The starting design is a 125-residue nanobody that lays its three CDR loops against the helices of a bacterial hemerythrin-like domain-containing protein.

Target: MRHPSLILLSHDHHHGLALALRCRKQALGRIKPMGVQGLEERAKEVREFFANNLERHFQAEEEILFPLIRSYAAESHPVIEDLLKEHQRIRREMARLEEKASLAKILFDLGDLLERHIRREERELFPLFEKYAAPAEAEKIKEEVEKILAGRNPKSKI

Starting nanobody: QVQLQESGGGLVQPGGSLRLSCAASGFTDRILAMGWFRQAPGKEREFVAASFWLFGITNYADSVKGRFTISTDNAKNTVYLQMNSLNSGDTAVYYCAAMRRGGVFFDYPESYNYWGQGTQVTVSS

Co-folded model of the target and the binder:
């Protein structure tokens, strides 16, 4: 069972994996509508998922989980460094979703990146948190994560 | 808007002590970390110590570990650096820095969004 502080993040991961698969299928012409219309609809879906879910998800990870896990476990340093680079790459790719000539390639590559990113967090990072997080700290960590995800930041409130 | 004001620098003999303070103001949301960096003449700015907002987690450069202690007064948005057993290698301008969202690592200057003007610490016999 996933640690309570991670449940809402893993829920975003479930949705993100489904979206990543749709991005790759769309880019390969395996989902309707096909062609430019389908690519543009998928790009819109990606932008909406980023704005509504990933932005706050990344914030919770960057402000709470990554610093904590890094301080708990020296072995986490390389994986956290890679995950932070992937966060920045995903942010940069959002601007590229307006590039019509390359949209299929952008969506395929982004779907691949997003899936790999999520699977590393679930398989490599979250177990380190679960191994080292002190039970006495768990309620405060959960509270702070949930505050960020709930959109108490004015930009994230919907 | 956000301002960091250092104080407590000065001249001290080898083996002596100083306590630096840095008061933060103008924040509307949480400071994720406060840190101290230093820059000696002809060298790059280097990490000294940082304090993370949650649970009081601290990080130190190896060169100062055991001699320096970072602490915070969250009610005053103030961070302190107690520097003991000072030697000539500690002579530098010391900078306070504050991290908001987007930081990568506590020991990287690029992780910090706001910087103080610096305070000189000089260790000489």

All structures and outcomes here are computed predictions, untested by experiment. Numbering runs sequentially along each chain, not by an antibody scheme, and residues are the nanobody's unless marked as the target's.

CDR2 sets hydrophobic side chains around target P67, L68 and I141, CDR3 reaches target R70 and L84, and CDR1 meets target E63 and E144. Each variant is made from, and compared with, the best design so far: the incumbent.

Q: W53 in CDR2 rests on target E144. If built, would the W53T variant outbind the incumbent?

A: Probably not; it is predicted to fall far short. No reliable pose emerges, suggesting that this arrangement of the loops depends on the bulky indole.

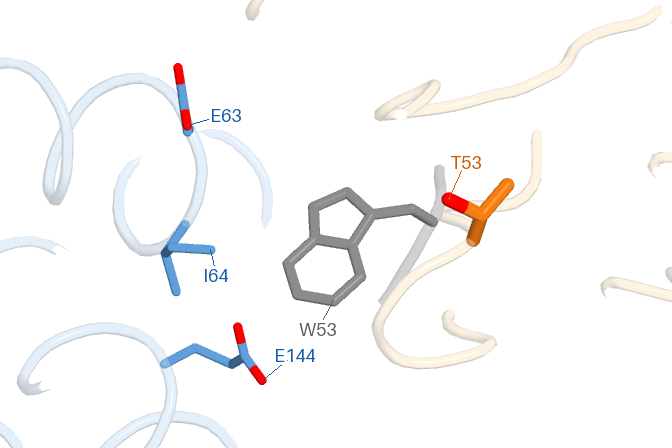
W53T near target E63, I64 and E144, with the old side chain gray, the new one orange and target residues blue. The close-ups each come from a single predicted structure, whose polar contacts are dashed; the text goes by what most predictions agree on, which may be fewer bonds.

Q: In CDR2, L54 and F55 both contact target L68 and K140, and F55 also meets target E137 and I141. Does L54T+F55Y strengthen or weaken the complex?

A: It greatly weakens the modelled complex, leaving the pose uncertain. Burying new hydroxyls in a greasy patch may be costly, though neither mutation can be singled out.

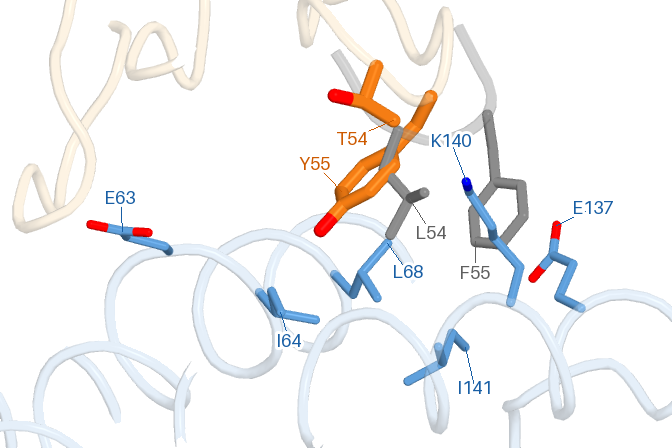
L54T+F55Y laid onto the earlier pose, near target L68, K140 and I141.

Q: L32 in CDR1 leans on target E63, and V104 in CDR3 on target L84. What is the verdict on L32T+V104E: tighter, looser or the same?

A: Far looser, by prediction, with no dependable placement. A carboxylate facing leucine is a plausible cause, but the polar threonine could contribute.

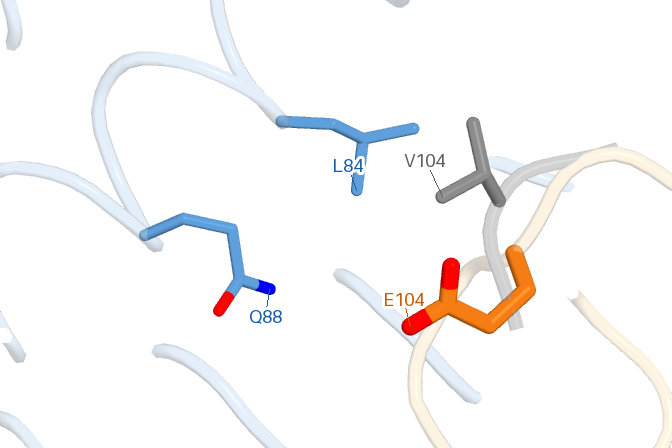
V104E laid onto the earlier pose, near target L84 and Q88.

Q: F105 in CDR3 lies against target R70 and E81. Is F105E affinity-enhancing, affinity-reducing or affinity-neutral?

A: Sharply affinity-reducing in the model, which finds no convincing pose. Glutamate could in principle pair with the arginine, but it gives up the ring's broad surface and may repel target E81.

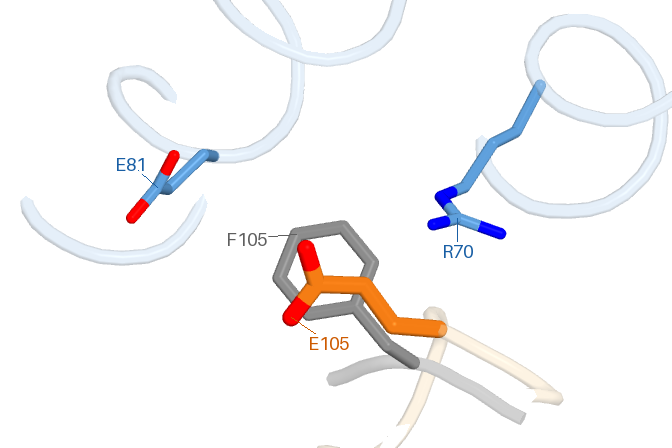
F105E beside target R70 and E81.

Q: L32 contacts target E63, while L54 meets target L68 and K140. Would an L32V+L54W variant beat the incumbent?

A: Probably not; expected binding is much poorer, and the placement is unresolved. Tryptophan may crowd the CDR2 patch, or valine may be too short to replace leucine.

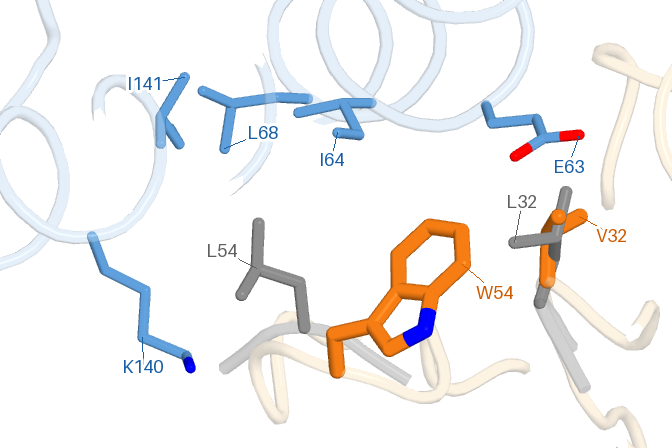
L32V+L54W near target E63, L68 and K140.

Q: I57 in CDR2 sits against target S71. Does I57V strengthen or weaken the complex?

A: It strengthens the predicted complex and becomes the incumbent. V57 only grazes target L68 and S71. Trimming one carbon may ease the fit while keeping the position hydrophobic.

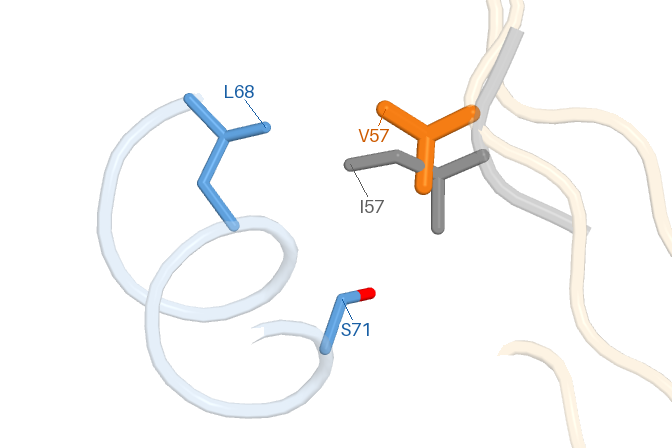
I57V beside target L68 and S71.

Q: A33 in CDR1 has no lasting target contact, and W53 rests on target E144. Is binding with A33V+W53T tighter, looser or the same?

A: Tighter, as computed, and both mutations are kept. Neither new residue holds the target, but the pose shifts. F55 gains target I64 and E144 while leaving target E137, and V57 settles on target L68. L32 releases target E63, and L54 releases target K140. W53T alone fared badly, so V33, the inherited V57 or both probably permit a seating that needs no tryptophan.

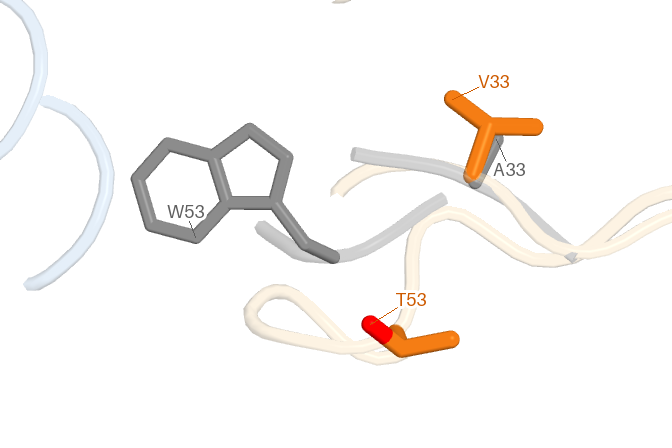
A33V+W53T, with the old binder laid onto the new pose.

Q: D29 in CDR1 brushes target K157 and I158, and L54 now lies on target E144. Is D29S+L54N affinity-enhancing, affinity-reducing or affinity-neutral?

A: Affinity-reducing, by prediction. S29 makes no regular contact, and N54 only skims target K140 and E144. F106 moves from target R70 to target S71, while F105 picks up the arginine. Asparagine may lose water without gaining a hydrogen-bond partner, although its effect is not isolated.

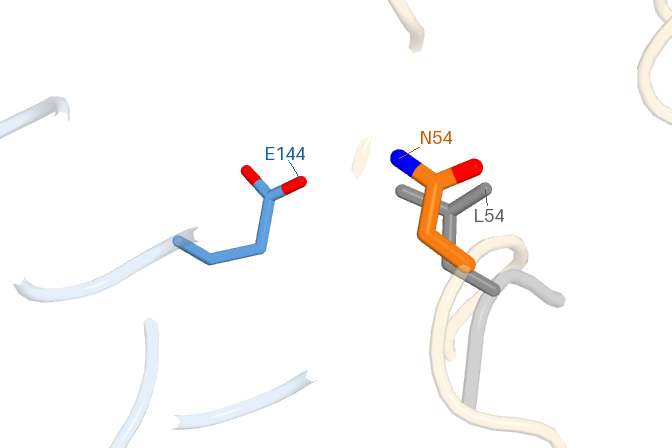
L54N beside target E144.

Q: G26 in CDR1 keeps no hold on the target, while R101 in CDR3 presses against target E63 in a salt bridge. If built, would G26D+R101Q outbind the incumbent?

A: Probably not; it is predicted to lag far behind, without a trustworthy pose. Both mutations make the binder more negative, which may suit this glutamate-rich site poorly. Losing glycine could also strain CDR1.

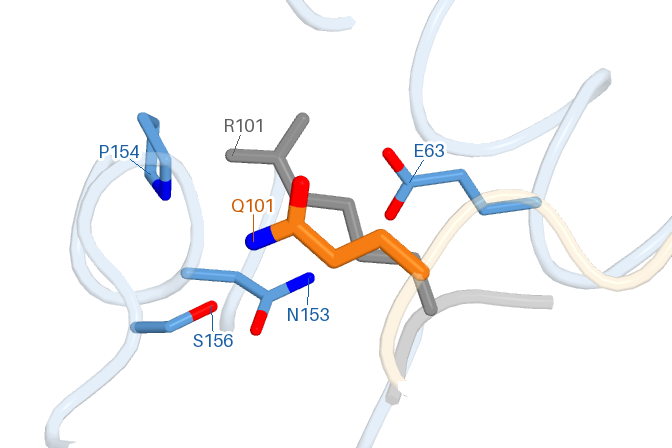
R101Q laid onto the earlier pose, near target E63, N153 and P154.

Q: In CDR3, G103 lightly meets target E62, E63 and P67, and F106 rests on target R70. Does G103Y+F106I strengthen or weaken the complex?

A: It weakens the modelled complex. Y103 merely brushes target P67, as I106 does target R70 and S71. V104 loses its backbone hydrogen bond to target R70 and its contact with target I80. A flat ring may fit against arginine better than isoleucine does, or tyrosine may distort the loop.

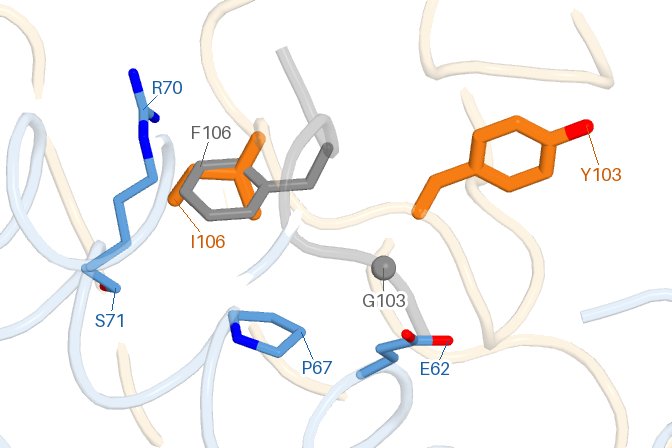
G103Y+F106I near target E62, P67, R70 and S71.

Q: D29 grazes target K157 and I158, while its neighbour R30 forms a salt bridge with target E144 but lies near the positive target K147. What is the verdict on D29S+R30Q: tighter, looser or the same?

A: Tighter in the prediction, making this the incumbent. Neither new residue steadily touches the target. Elsewhere, L32 gains target P67, F52 gains target S71, and N59 hydrogen-bonds to that serine's backbone. R101 loses its salt bridge to target E63, and V104 its links to target R70 and I80. Relief of charge repulsion may let CDR2 settle better, though the mutations' shares are unknown.

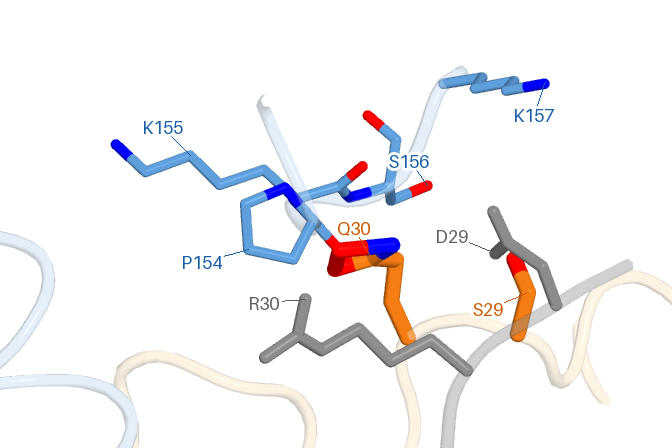
D29S+R30Q near target P154 to K157, with the old binder laid onto the new pose.

Q: F27 in CDR1 has no persistent target contact. Is F27Q affinity-enhancing, affinity-reducing or affinity-neutral?

A: Affinity-reducing, as modelled. Q27 also stays unengaged, while F105 loses target H77 and I80, and Y108 loses target H77. Those distant losses need not be the cause; phenylalanine may support CDR1 from within.

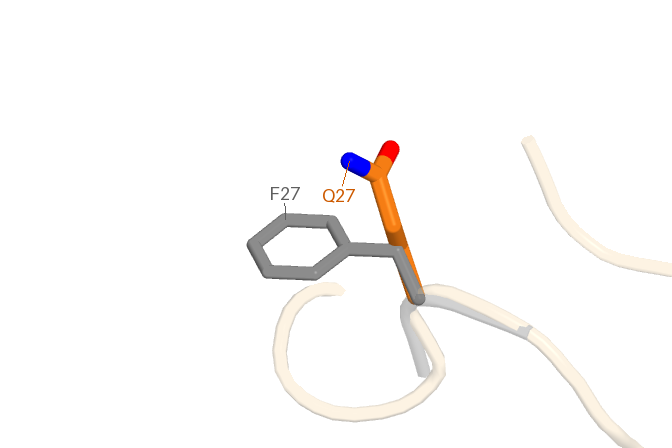
F27Q, with the old binder laid onto the new pose.

Q: G103 just reaches target E62 and P67. Would a G103R variant beat the incumbent?

A: Most likely, yes; predicted binding improves, and the mutation stays. R103 touches the same pair just as lightly, and the F105 and Y108 contacts lost with F27Q disappear here too, so contacts do not explain the gain. Longer-range attraction to the target's glutamates might.

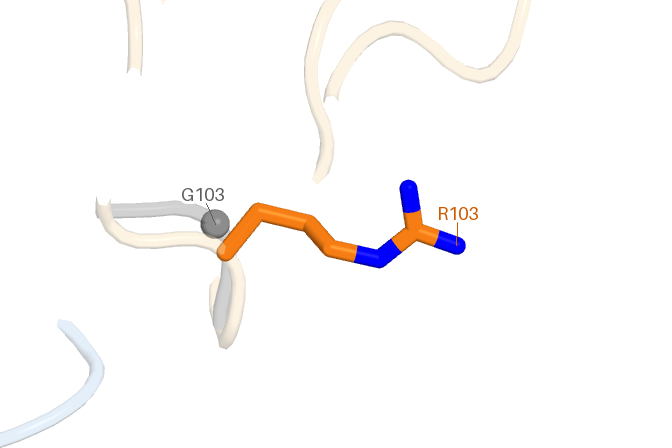
A close-up of G103R.

Q: F55 nestles among target I64, L68, K140, I141 and E144, while Y108 in CDR3 skims target R70 and E81. Does F55V+Y108M strengthen or weaken the complex?

A: It severely weakens the computed complex, and no clear pose remains. Valine probably cannot fill the space the ring occupied, though Y108M may add to the loss.

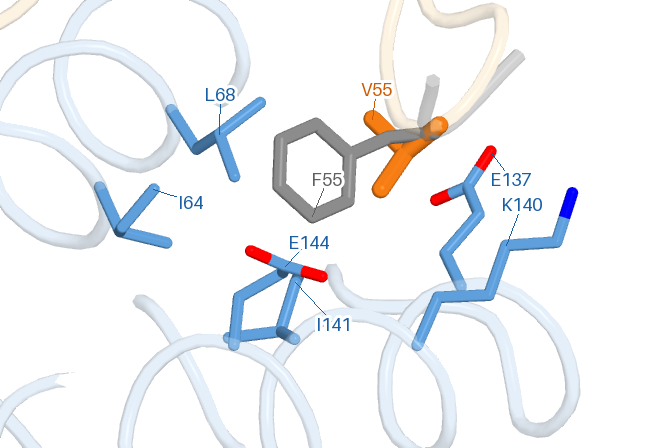
F55V among target I64, L68, K140 and I141.

Q: F55 occupies that same patch, and R101 rests on target E63 while now forming a salt bridge with target E144. Is binding with F55Y+R101K tighter, looser or the same?

A: Much looser, by prediction, with the placement in doubt. Both variants containing F55Y fare badly, hinting that the patch rejects a hydroxyl, but neither isolates it. Lysine keeps the charge yet lacks arginine's flat hydrogen-bonding head.

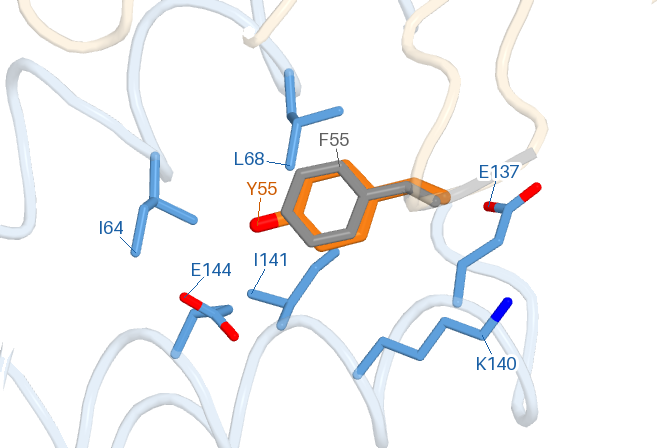
F55Y among target I64, L68, I141 and E144.

Q: F105 spans target R70, E81 and L84. Is F105L affinity-enhancing, affinity-reducing or affinity-neutral?

A: Strongly affinity-reducing in the model. L105 keeps only target R70. Taken with F105E, this suggests that the position needs the ring's reach and flat face as well as its hydrophobicity.

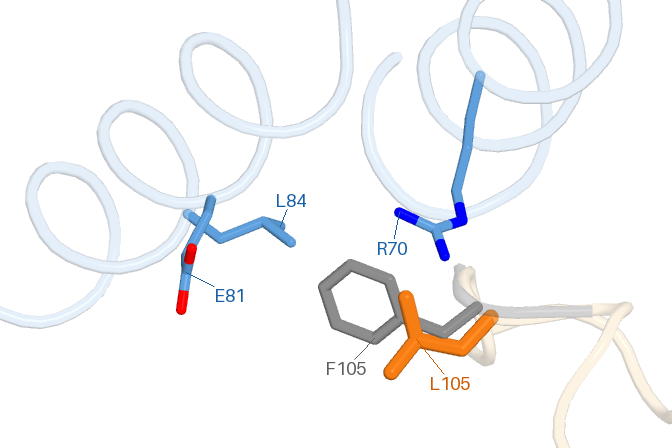
F105L beside target R70, E81 and L84.

Q: L54 lies against target K140 and E144, while S111 in CDR3 has no regular target contact. If built, would L54G+S111Q outbind the incumbent?

A: Most likely, yes; expected binding improves, and both mutations are kept. G54 only brushes target K140, and Q111 remains unengaged, so contacts offer no explanation. Glycine might let the backbone relax beside F55, but the credit cannot be divided.

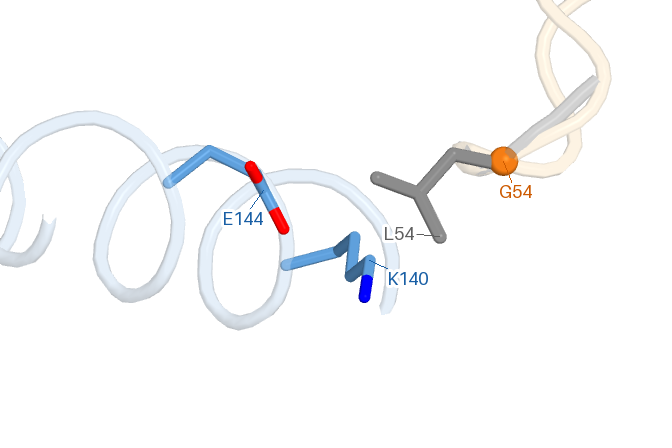
L54G beside target K140 and E144.

The best design overall carries D29S+R30Q+A33V+W53T+L54G+I57V+G103R+S111Q. It is predicted to bind far better than the start, through a confidently modelled interface.

Final nanobody: QVQLQESGGGLVQPGGSLRLSCAASGFTSQILVMGWFRQAPGKEREFVAASFTGFGVTNYADSVKGRFTISTDNAKNTVYLQMNSLNSGDTAVYYCAAMRRGRVFFDYPEQYNYWGQGTQVTVSS

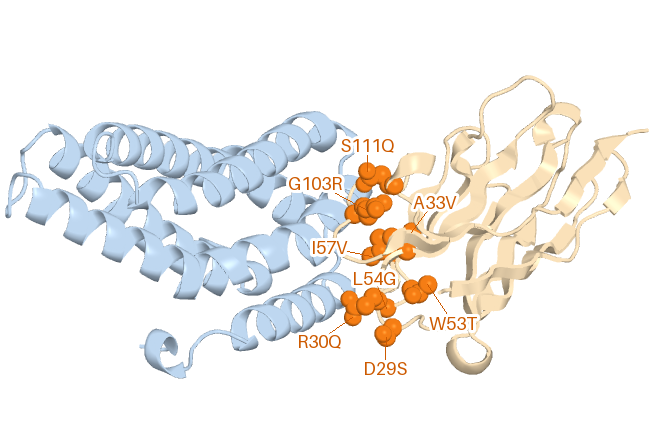
The final complex, with the target pale blue, the binder pale orange and side chains that differ from the start as orange spheres.

The predictions favor two phenylalanine anchors. In CDR2, F55 sits among target I64, K140, I141 and E144. It is supported by aromatic F52 on target P67, L68 and S71, compact V57 on target L68, Y72 and E137, and polar N59 hydrogen-bonding to target S71. In CDR3, F105 covers target R70, H77, I80, E81 and L84, flanked by hydrophobic V104 on target F66, P67 and L84 and aromatic F106 on target R70 and S71. Complementary charges complete the interface, with D107 paired to target R70 and R101 to target E144.

Around this core, the predictions favor valine at 57 and, alongside their partner mutations, small residues at 53 and 54, so more contact is not always better. They also favor arginine at 103 and a neutral pair at 29 and 30. They disfavor replacing F105 or making F27 polar and, on the less certain evidence of paired mutations, altering F55, R101 or F106 or putting an acid at 104.